Shaping an antibody to the sheet of CyaY

An exposed beta sheet poses an awkward chemical problem. Greasy side chains lie among polar and charged ones, so a binder must cover the former while replacing the water it strips from the latter. The target here was the iron-sulfur cluster assembly protein CyaY from Azotobacter vinelandii, and the binder was an antibody Fv. All structures and binding effects came from computation, not experiment.

Target sequence: MSLTEARFHELIDDLQQNVEDVFEDSDLDVDLENSAGVLSVRFENGSQLILSRQEPLRQLWLAARSGGFHFDYDEAGGRWICDASGDSLGELLARVTLEQIGEELEFPEL

Starting antibody: VH: QVTLVESGGGVVQPGRSLRLSCAFSGFSLSTSGMGVGWIRQAPGKGLEWVAHIYWEDDKYYNPALKSRFTISRDNSKNTLYLQMNSLRAEDTAVYFCARIYYGSDFLFDYWGQGTTVTVSS VL: DIQMTQSPSFLSASVGDRVSITCKASQDIKRYVAWYQQKPGKAPKLLIYYASYLQSGVPDRFSGSGSGTDFTLTISSLQPEDFATYYCQQYYSYPWTFGQGTKLEIK

Here is the predicted structure of the unmutated complex.
Amino acid sequence: MSLTEARFHELIDDLQQNVEDVFEDSDLDVDLENSAGVLSVRFENGSQLILSRQEPLRQLWLAARSGGFHFDYDEAGGRWICDASGDSLGELLARVTLEQIGEELEFPEL
Amino acid sequence: QVTLVESGGGVVQPGRSLRLSCAFSGFSLSTSGMGVGWIRQAPGKGLEWVAHIYWEDDKYYNPALKSRFTISRDNSKNTLYLQMNSLRAEDTAVYFCARIYYGSDFLFDYWGQGTTVTVSS
Amino acid sequence: DIQMTQSPSFLSASVGDRVSITCKASQDIKRYVAWYQQKPGKAPKLLIYYASYLQSGVPDRFSGSGSGTDFTLTISSLQPEDFATYYCQQYYSYPWTFGQGTKLEIK
Repeated sequence: MSLTEARFHELIDDLQQNVEDVFEDSDLDVDLENSAGVLSVRFENGSQLILSRQEPLRQLWLAARSGGFHFDYDEAGGRWICDASGDSLGELLARVTLEQIGEELEFPEL
Repeated sequence: QVTLVESGGGVVQPGRSLRLSCAFSGFSLSTSGMGVGWIRQAPGKGLEWVAHIYWEDDKYYNPALKSRFTISRDNSKNTLYLQMNSLRAEDTAVYFCARIYYGSDFLFDYWGQGTTVTVSS
Repeated sequence: DIQMTQSPSFLSASVGDRVSITCKASQDIKRYVAWYQQKPGKAPKLLIYYASYLQSGVPDRFSGSGSGTDFTLTISSLQPEDFATYYCQQYYSYPWTFGQGTKLEIK
């Protein structure tokens, strides 16, 4: 079942806010910028995570040091799922954050 | 304006080494979401991915070439290198340098003109 | 390694024609396909990424479609500057691999 345009944007806005909250609640020195629907997380070491929305496909895209990842929303599970690996967004964010800055963070079910 | 210019190609005998350079401008490999890589094209043939490097120095190689080829960079000179050792006739190709950009899903969005490597006895 | 097989290898067409070039992956690669255009003596140019997204600056007569194993590049109304060789590329897994190319010639 495909998402409506409005619901897609609501889900992306919600996930971006949850990600911002995780980093803001951490002790980490990060620079968060959300502009034109794109969330950028810049770490103190200069590395970055970029979360963008791809409306035509109803996807979230994550750019990390290790590459690009594409997520579909799983309505039944209430989570974003990577189309290549099957990892949830929360699992993959935790993994790439650990890889890029050596910090273990917990993300809500995303 | 993004540009990439390859150099260091030439005619060499099998078993010898060459180092290719790619001088680029209009972007910095220090910028997050950037990368540069090498793609080659044998005469009359298609494209073959060789290797690429991302802004955090993560490197990826075609496994068929990894034992003989080494990618590296010098960010202060905006230059990418390809060290090619133990060259074989099958390495004869035009070698292109190309930029990787996250906004194009980490694909090669700007390419140089290429430099020709000919390996013959 | 994932093999990418293009069809046809050669295609003759006239200005104004609609043409399609196909690419078949040896396994499911989701939508992880790109298309490049290469003119003689020139470097390739990125046209399409993630099966259907148009690269900035590419005319909208180019479109991409497909998922899984079967992918198509379509040119809706051929122009003189479109006569070139076209390559698909998978980037689902390393090593990244290209199709063998489709040469599009003027009829």

Residues are numbered sequentially along each chain, not by an antibody scheme. At each step a script changed the incumbent, the best design so far. The first incumbent, the starting antibody, could not be placed reliably on CyaY.

Step 1 combined heavy-chain D105W and F106Y in CDR-H3 with light-chain R31F in CDR-L1, and scored below the incumbent. Neither antibody had a dependable pose, so contacts could not explain the decline. The changes were dropped.

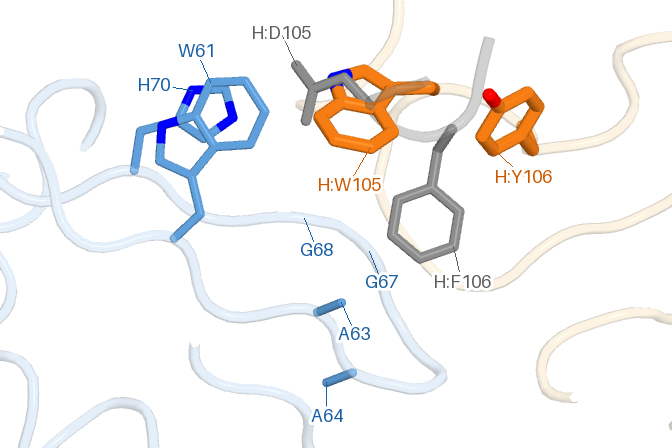
Heavy-chain D105W and F106Y are shown near target Trp61, Ala63 and His70, with old side chains gray, new ones orange and target residues blue. Each close-up shows one of several predicted models, with close polar atoms joined by dashes; the text goes by what most predictions agree on, which may be fewer bonds.

Step 2 made heavy-chain S32E and M34V in CDR-H1 and Y102W and S104N in CDR-H3, and predicted binding improved. A credible pose emerged. Heavy-chain Glu32 formed a salt bridge with target Arg42 and leaned on Gln48, while heavy-chain Trp102 lay against target Ile50 and Ala63, a nonpolar patch suited to a broad indole ring. Heavy-chain Val34 and Asn104 made no lasting contact. No change could be credited alone, and all four entered the new incumbent.

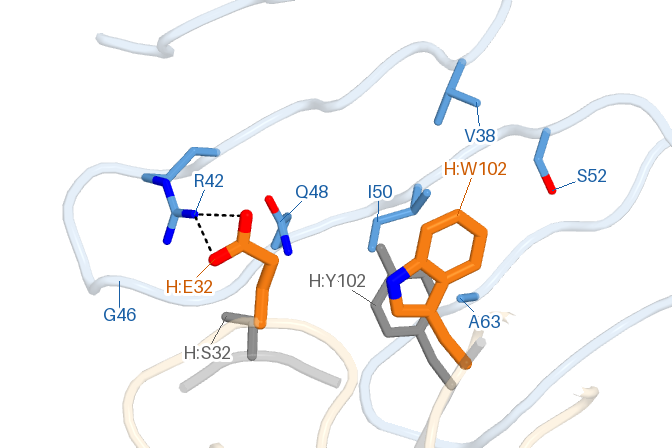
Heavy-chain S32E and Y102W are shown with target Arg42, Gln48, Ile50 and Ala63.

Step 3 paired heavy-chain E32Q with light-chain Y32T in CDR-L1, and scored far below the incumbent. Glutamine lacks the charge that had paired with target Arg42. Threonine lacks the ring and reach of light-chain Tyr32, which had hydrogen-bonded to target His70 and Asp83 and rested against both and Ala84. The pose became uncertain, perhaps through either loss, and the pair was rejected.

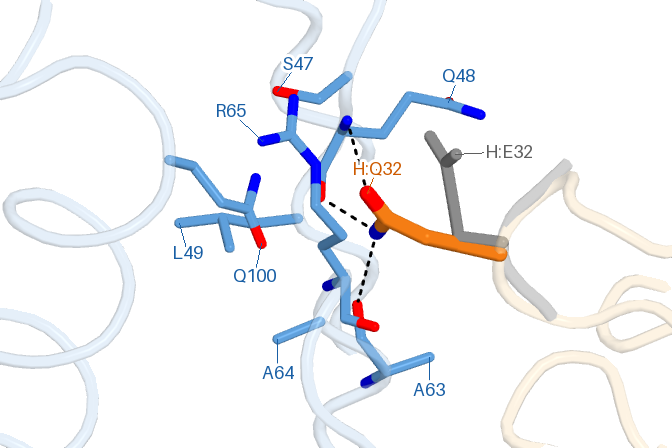
Heavy-chain E32Q is shown near target Ser47, Gln48 and Arg65, with the old binder laid onto the new pose.

Step 4 tried heavy-chain Y60S in CDR-H2 and light-chain R31M, leaving predicted binding essentially unchanged. Heavy-chain Tyr60 had only grazed target Ser66, so serine gave up little. Light-chain Arg31 had packed against target Leu57, which methionine merely brushed. Packing also lapsed between heavy-chain Glu56 and target Arg65, light-chain Tyr32 and target Ala84, and light-chain Tyr53 and target Trp61, apparently at little cost. The incumbent stayed.

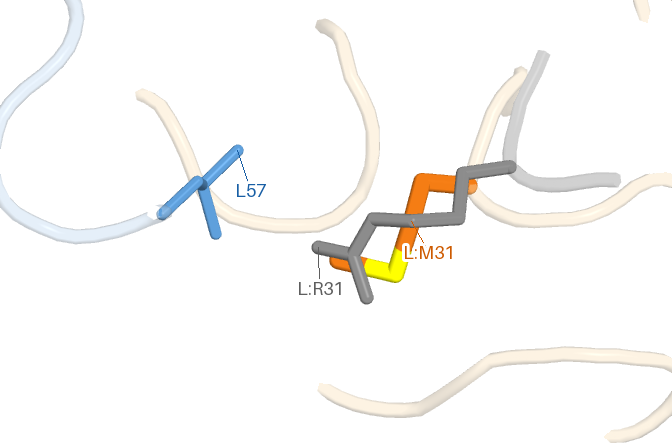
Light-chain R31M is shown beside target Leu57.

Step 5 introduced heavy-chain E32S, G33A and G103S with light-chain Y94T in CDR-L3, a set predicted to improve binding. Heavy-chain Ser32 gave up the salt bridge to target Arg42, instead touching Ser47 and hydrogen-bonding to the Gln48 backbone. Heavy-chain Ala33 lightly met target Gln48 and Ile50. Neither heavy-chain Ser103 nor light-chain Thr94 engaged CyaY, and light-chain Tyr92 lost its packing against target Ala84. The salt bridge thus appeared dispensable in this setting. Replacing flexible glycines may have steadied the loops, though nothing isolated that effect. All four changes were carried forward.

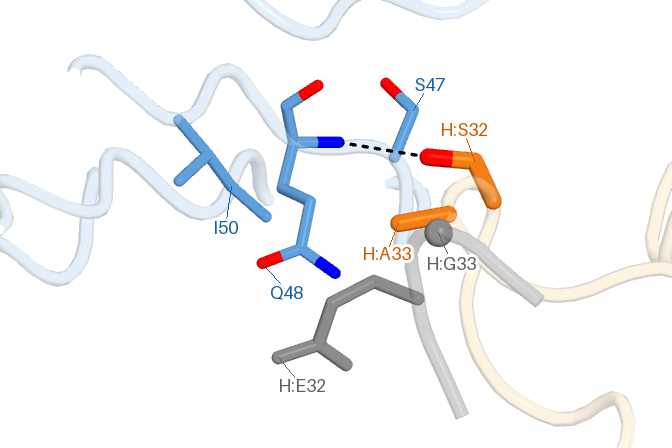
Heavy-chain E32S and G33A are shown with target Ser47, Gln48 and Ile50, with the old binder laid onto the new pose.

Step 6, heavy-chain E56D in CDR-H2 with light-chain T94Y, was expected to hurt. The shorter aspartate kept glutamate's salt bridge to target Arg65 and also packed against it, while light-chain position 94 stayed out of contact. These contacts did not account for the decline, and neither change was kept.

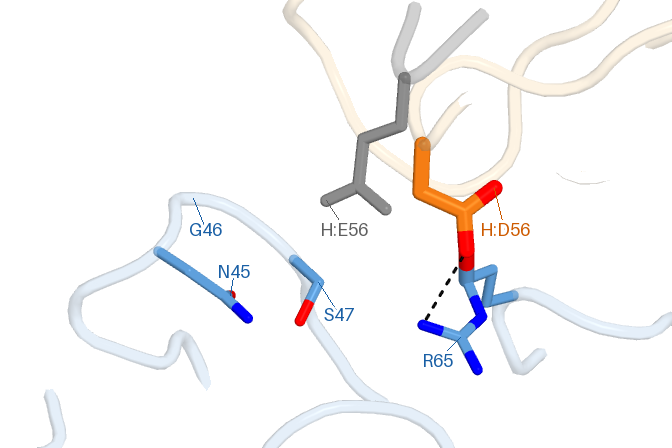
Heavy-chain E56D is shown with target Asn45, Ser47 and Arg65.

Step 7 made light-chain Y50S alone, in CDR-L2, and predicted binding was sharply reduced. The tyrosine had nestled against target Leu57, Gln59, Trp61 and His70 and hydrogen-bonded to Gln59 and Asp83. With serine, no trustworthy pose remained. Serine also has a hydroxyl, but presumably could neither cover that surface nor reach those polar partners. The incumbent kept its tyrosine.

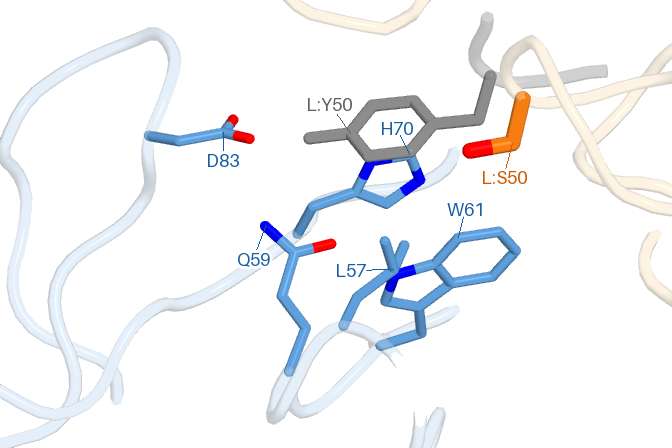
Light-chain Y50S is shown among target Leu57, Gln59, Trp61, His70 and Asp83.

Step 8 brought heavy-chain D57G in CDR-H2 together with Y101T and S103Q in CDR-H3, and scored about level with the incumbent. None of these positions held the target before or after. Elsewhere, heavy-chain Trp55, Glu56 and Trp102 gained packing against target Gly46, Ser47 and Val38 respectively, while heavy-chain Ser32 let go of target Ser47 and Gln48. Gains and losses may have cancelled. The changes were set aside.

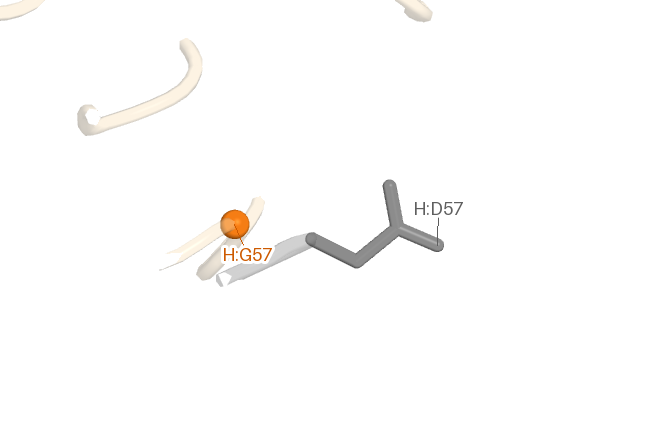
Heavy-chain D57G is shown, with no target residue close enough to draw.

Step 9 joined heavy-chain Y101E to light-chain T94Y and scored above the incumbent. Neither position touched CyaY consistently in either design, so direct contacts offered no explanation, although an effect on loop shape was conceivable. Both changes were adopted, restoring the original light chain.

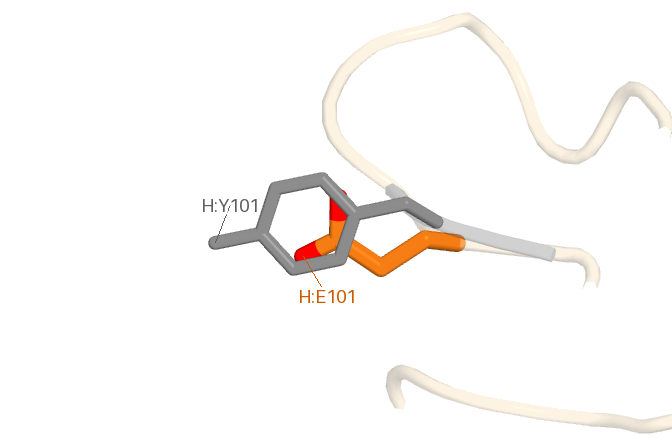
Heavy-chain Y101E is shown, with no target residue near enough to appear.

With step 10, heavy-chain W55Y in CDR-H2 and S103Q plus light-chain Y94T, predicted binding held roughly steady. Like the tryptophan, heavy-chain Tyr55 lay against target Ser47 and Arg65, and it added a hydrogen bond to the Ser47 backbone. Meanwhile light-chain Tyr53 slipped off target Gln54 and Pro56. Either ring seemed acceptable at heavy-chain position 55, and the incumbent remained.

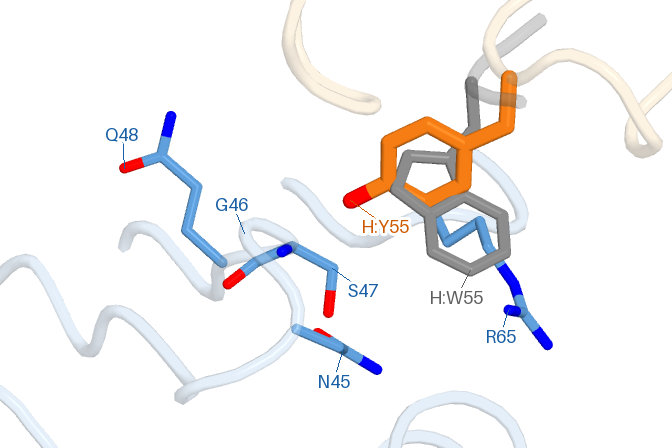
Heavy-chain W55Y is shown with target Gly46, Ser47 and Arg65.

Step 11 combined heavy-chain E101Y with light-chain Y53W in CDR-L2 and Y94T, and was predicted to impair binding severely. Light-chain Tyr53 had fitted against target Gln54, Pro56, Leu57 and Trp61, whereas the variant could not be placed with confidence. The bulkier indole may have fitted poorly, but the accompanying changes could have contributed. All were discarded.

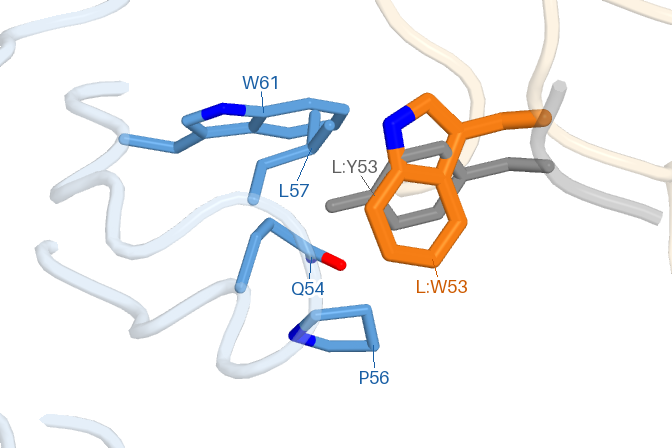
Light-chain Y53W is shown with target Gln54, Pro56, Leu57 and Trp61.

Step 12 tested heavy-chain E101T alone, and predicted binding was reduced. Neither side chain had a stable target contact, though light-chain Tyr53 lost its packing against target Pro56. The preference for glutamate over threonine was therefore probably indirect, and glutamate stayed.

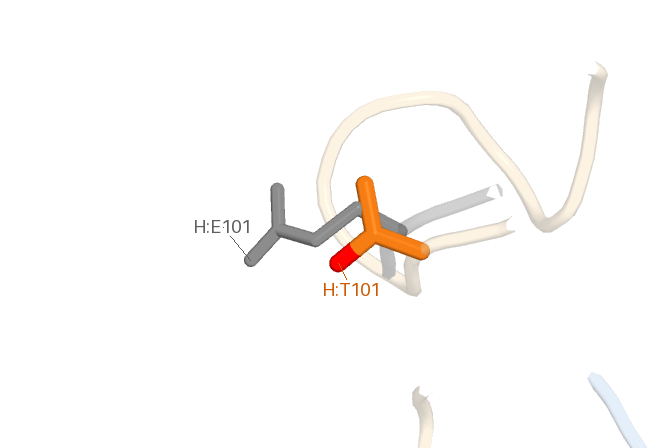
Heavy-chain E101T is shown, with no target residue within drawing range.

Step 13 made heavy-chain S103Q and light-chain Y53F, which were expected neither to help nor to hurt appreciably. Phenylalanine still met target Gln54, Leu57 and Trp61, though not Pro56, and light-chain Tyr92 gained a hydrogen bond to the backbone of target Ala84. This suggested that the ring mattered more than the hydroxyl at light-chain position 53. The incumbent was retained.

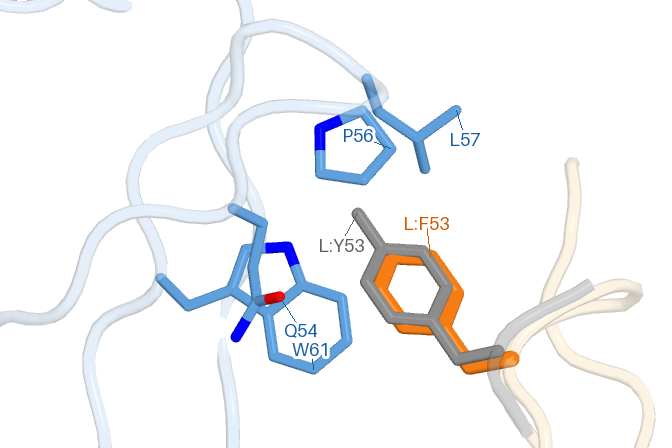
Light-chain Y53F is shown against target Gln54, Pro56, Leu57 and Trp61.

Step 14 introduced heavy-chain T31D in CDR-H1, A64S in the framework and E101Y, and scored on a par with the incumbent. Heavy-chain Thr31 had skimmed target Arg42 and Gln48, whereas aspartate hydrogen-bonded to Gln48. The other two positions stayed clear of CyaY. Either tyrosine was tolerated at heavy-chain position 101 or the other changes offset its cost. None was carried forward.

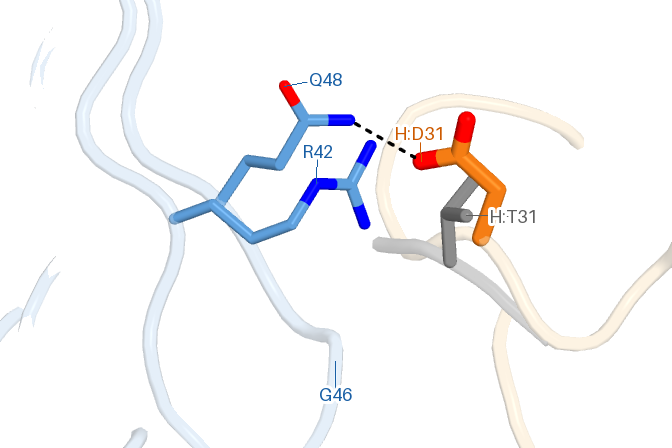
Heavy-chain T31D is shown with target Arg42, Gly46 and Gln48.

The best design overall came from step 9. It carried heavy-chain G33A, M34V, Y101E, Y102W, G103S and S104N with the original light chain. It scored far above the start, and its interface was modelled with moderate confidence.

Final antibody: VH: QVTLVESGGGVVQPGRSLRLSCAFSGFSLSTSAVGVGWIRQAPGKGLEWVAHIYWEDDKYYNPALKSRFTISRDNSKNTLYLQMNSLRAEDTAVYFCARIEWSNDFLFDYWGQGTTVTVSS VL: DIQMTQSPSFLSASVGDRVSITCKASQDIKRYVAWYQQKPGKAPKLLIYYASYLQSGVPDRFSGSGSGTDFTLTISSLQPEDFATYYCQQYYSYPWTFGQGTKLEIK

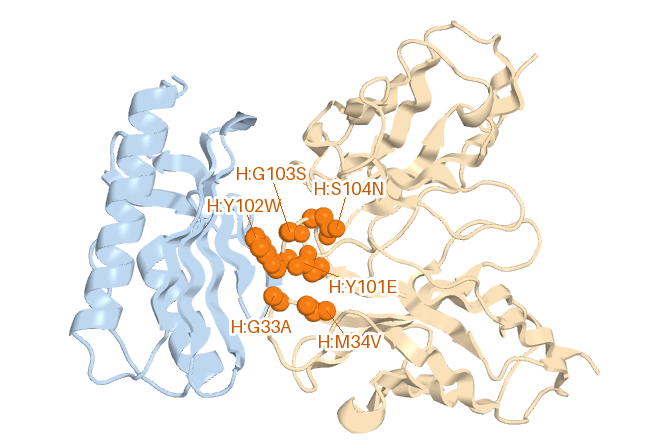
The final complex is shown with the target pale blue, the binder pale orange and side chains that differ from the start as orange spheres.

The predictions favored aromatic rings spread across the sheet, with polar groups meeting its polar residues. The clearest case was light-chain Tyr50, covering target Leu57, Trp61 and His70 while bonding to Gln59 and Asp83. Around it, light-chain Tyr32 engaged target His70 and Asp83, light-chain Tyr49 and Arg31 met target Trp61 and Leu57 respectively, and light-chain position 53 accepted tyrosine or phenylalanine.

Heavy-chain Trp102 and Phe106 covered the patch around target Ala63, and heavy-chain Asp105 hydrogen-bonded to target His70. Target Arg65 was met by heavy-chain Tyr54, a ring at position 55 and a salt bridge from Asp58. The favored heavy chain also had small residues at positions 32 and 33, and glutamate rather than threonine at 101.

The predictions argued most directly against shrinking light-chain Tyr50 to serine. Less certainly, since the changes came in groups, they disfavored threonine at light-chain position 32, tryptophan at light-chain position 53 and extra bulk at heavy-chain positions 105 and 106. An added hydrogen bond at the rim was no guarantee of better predicted binding.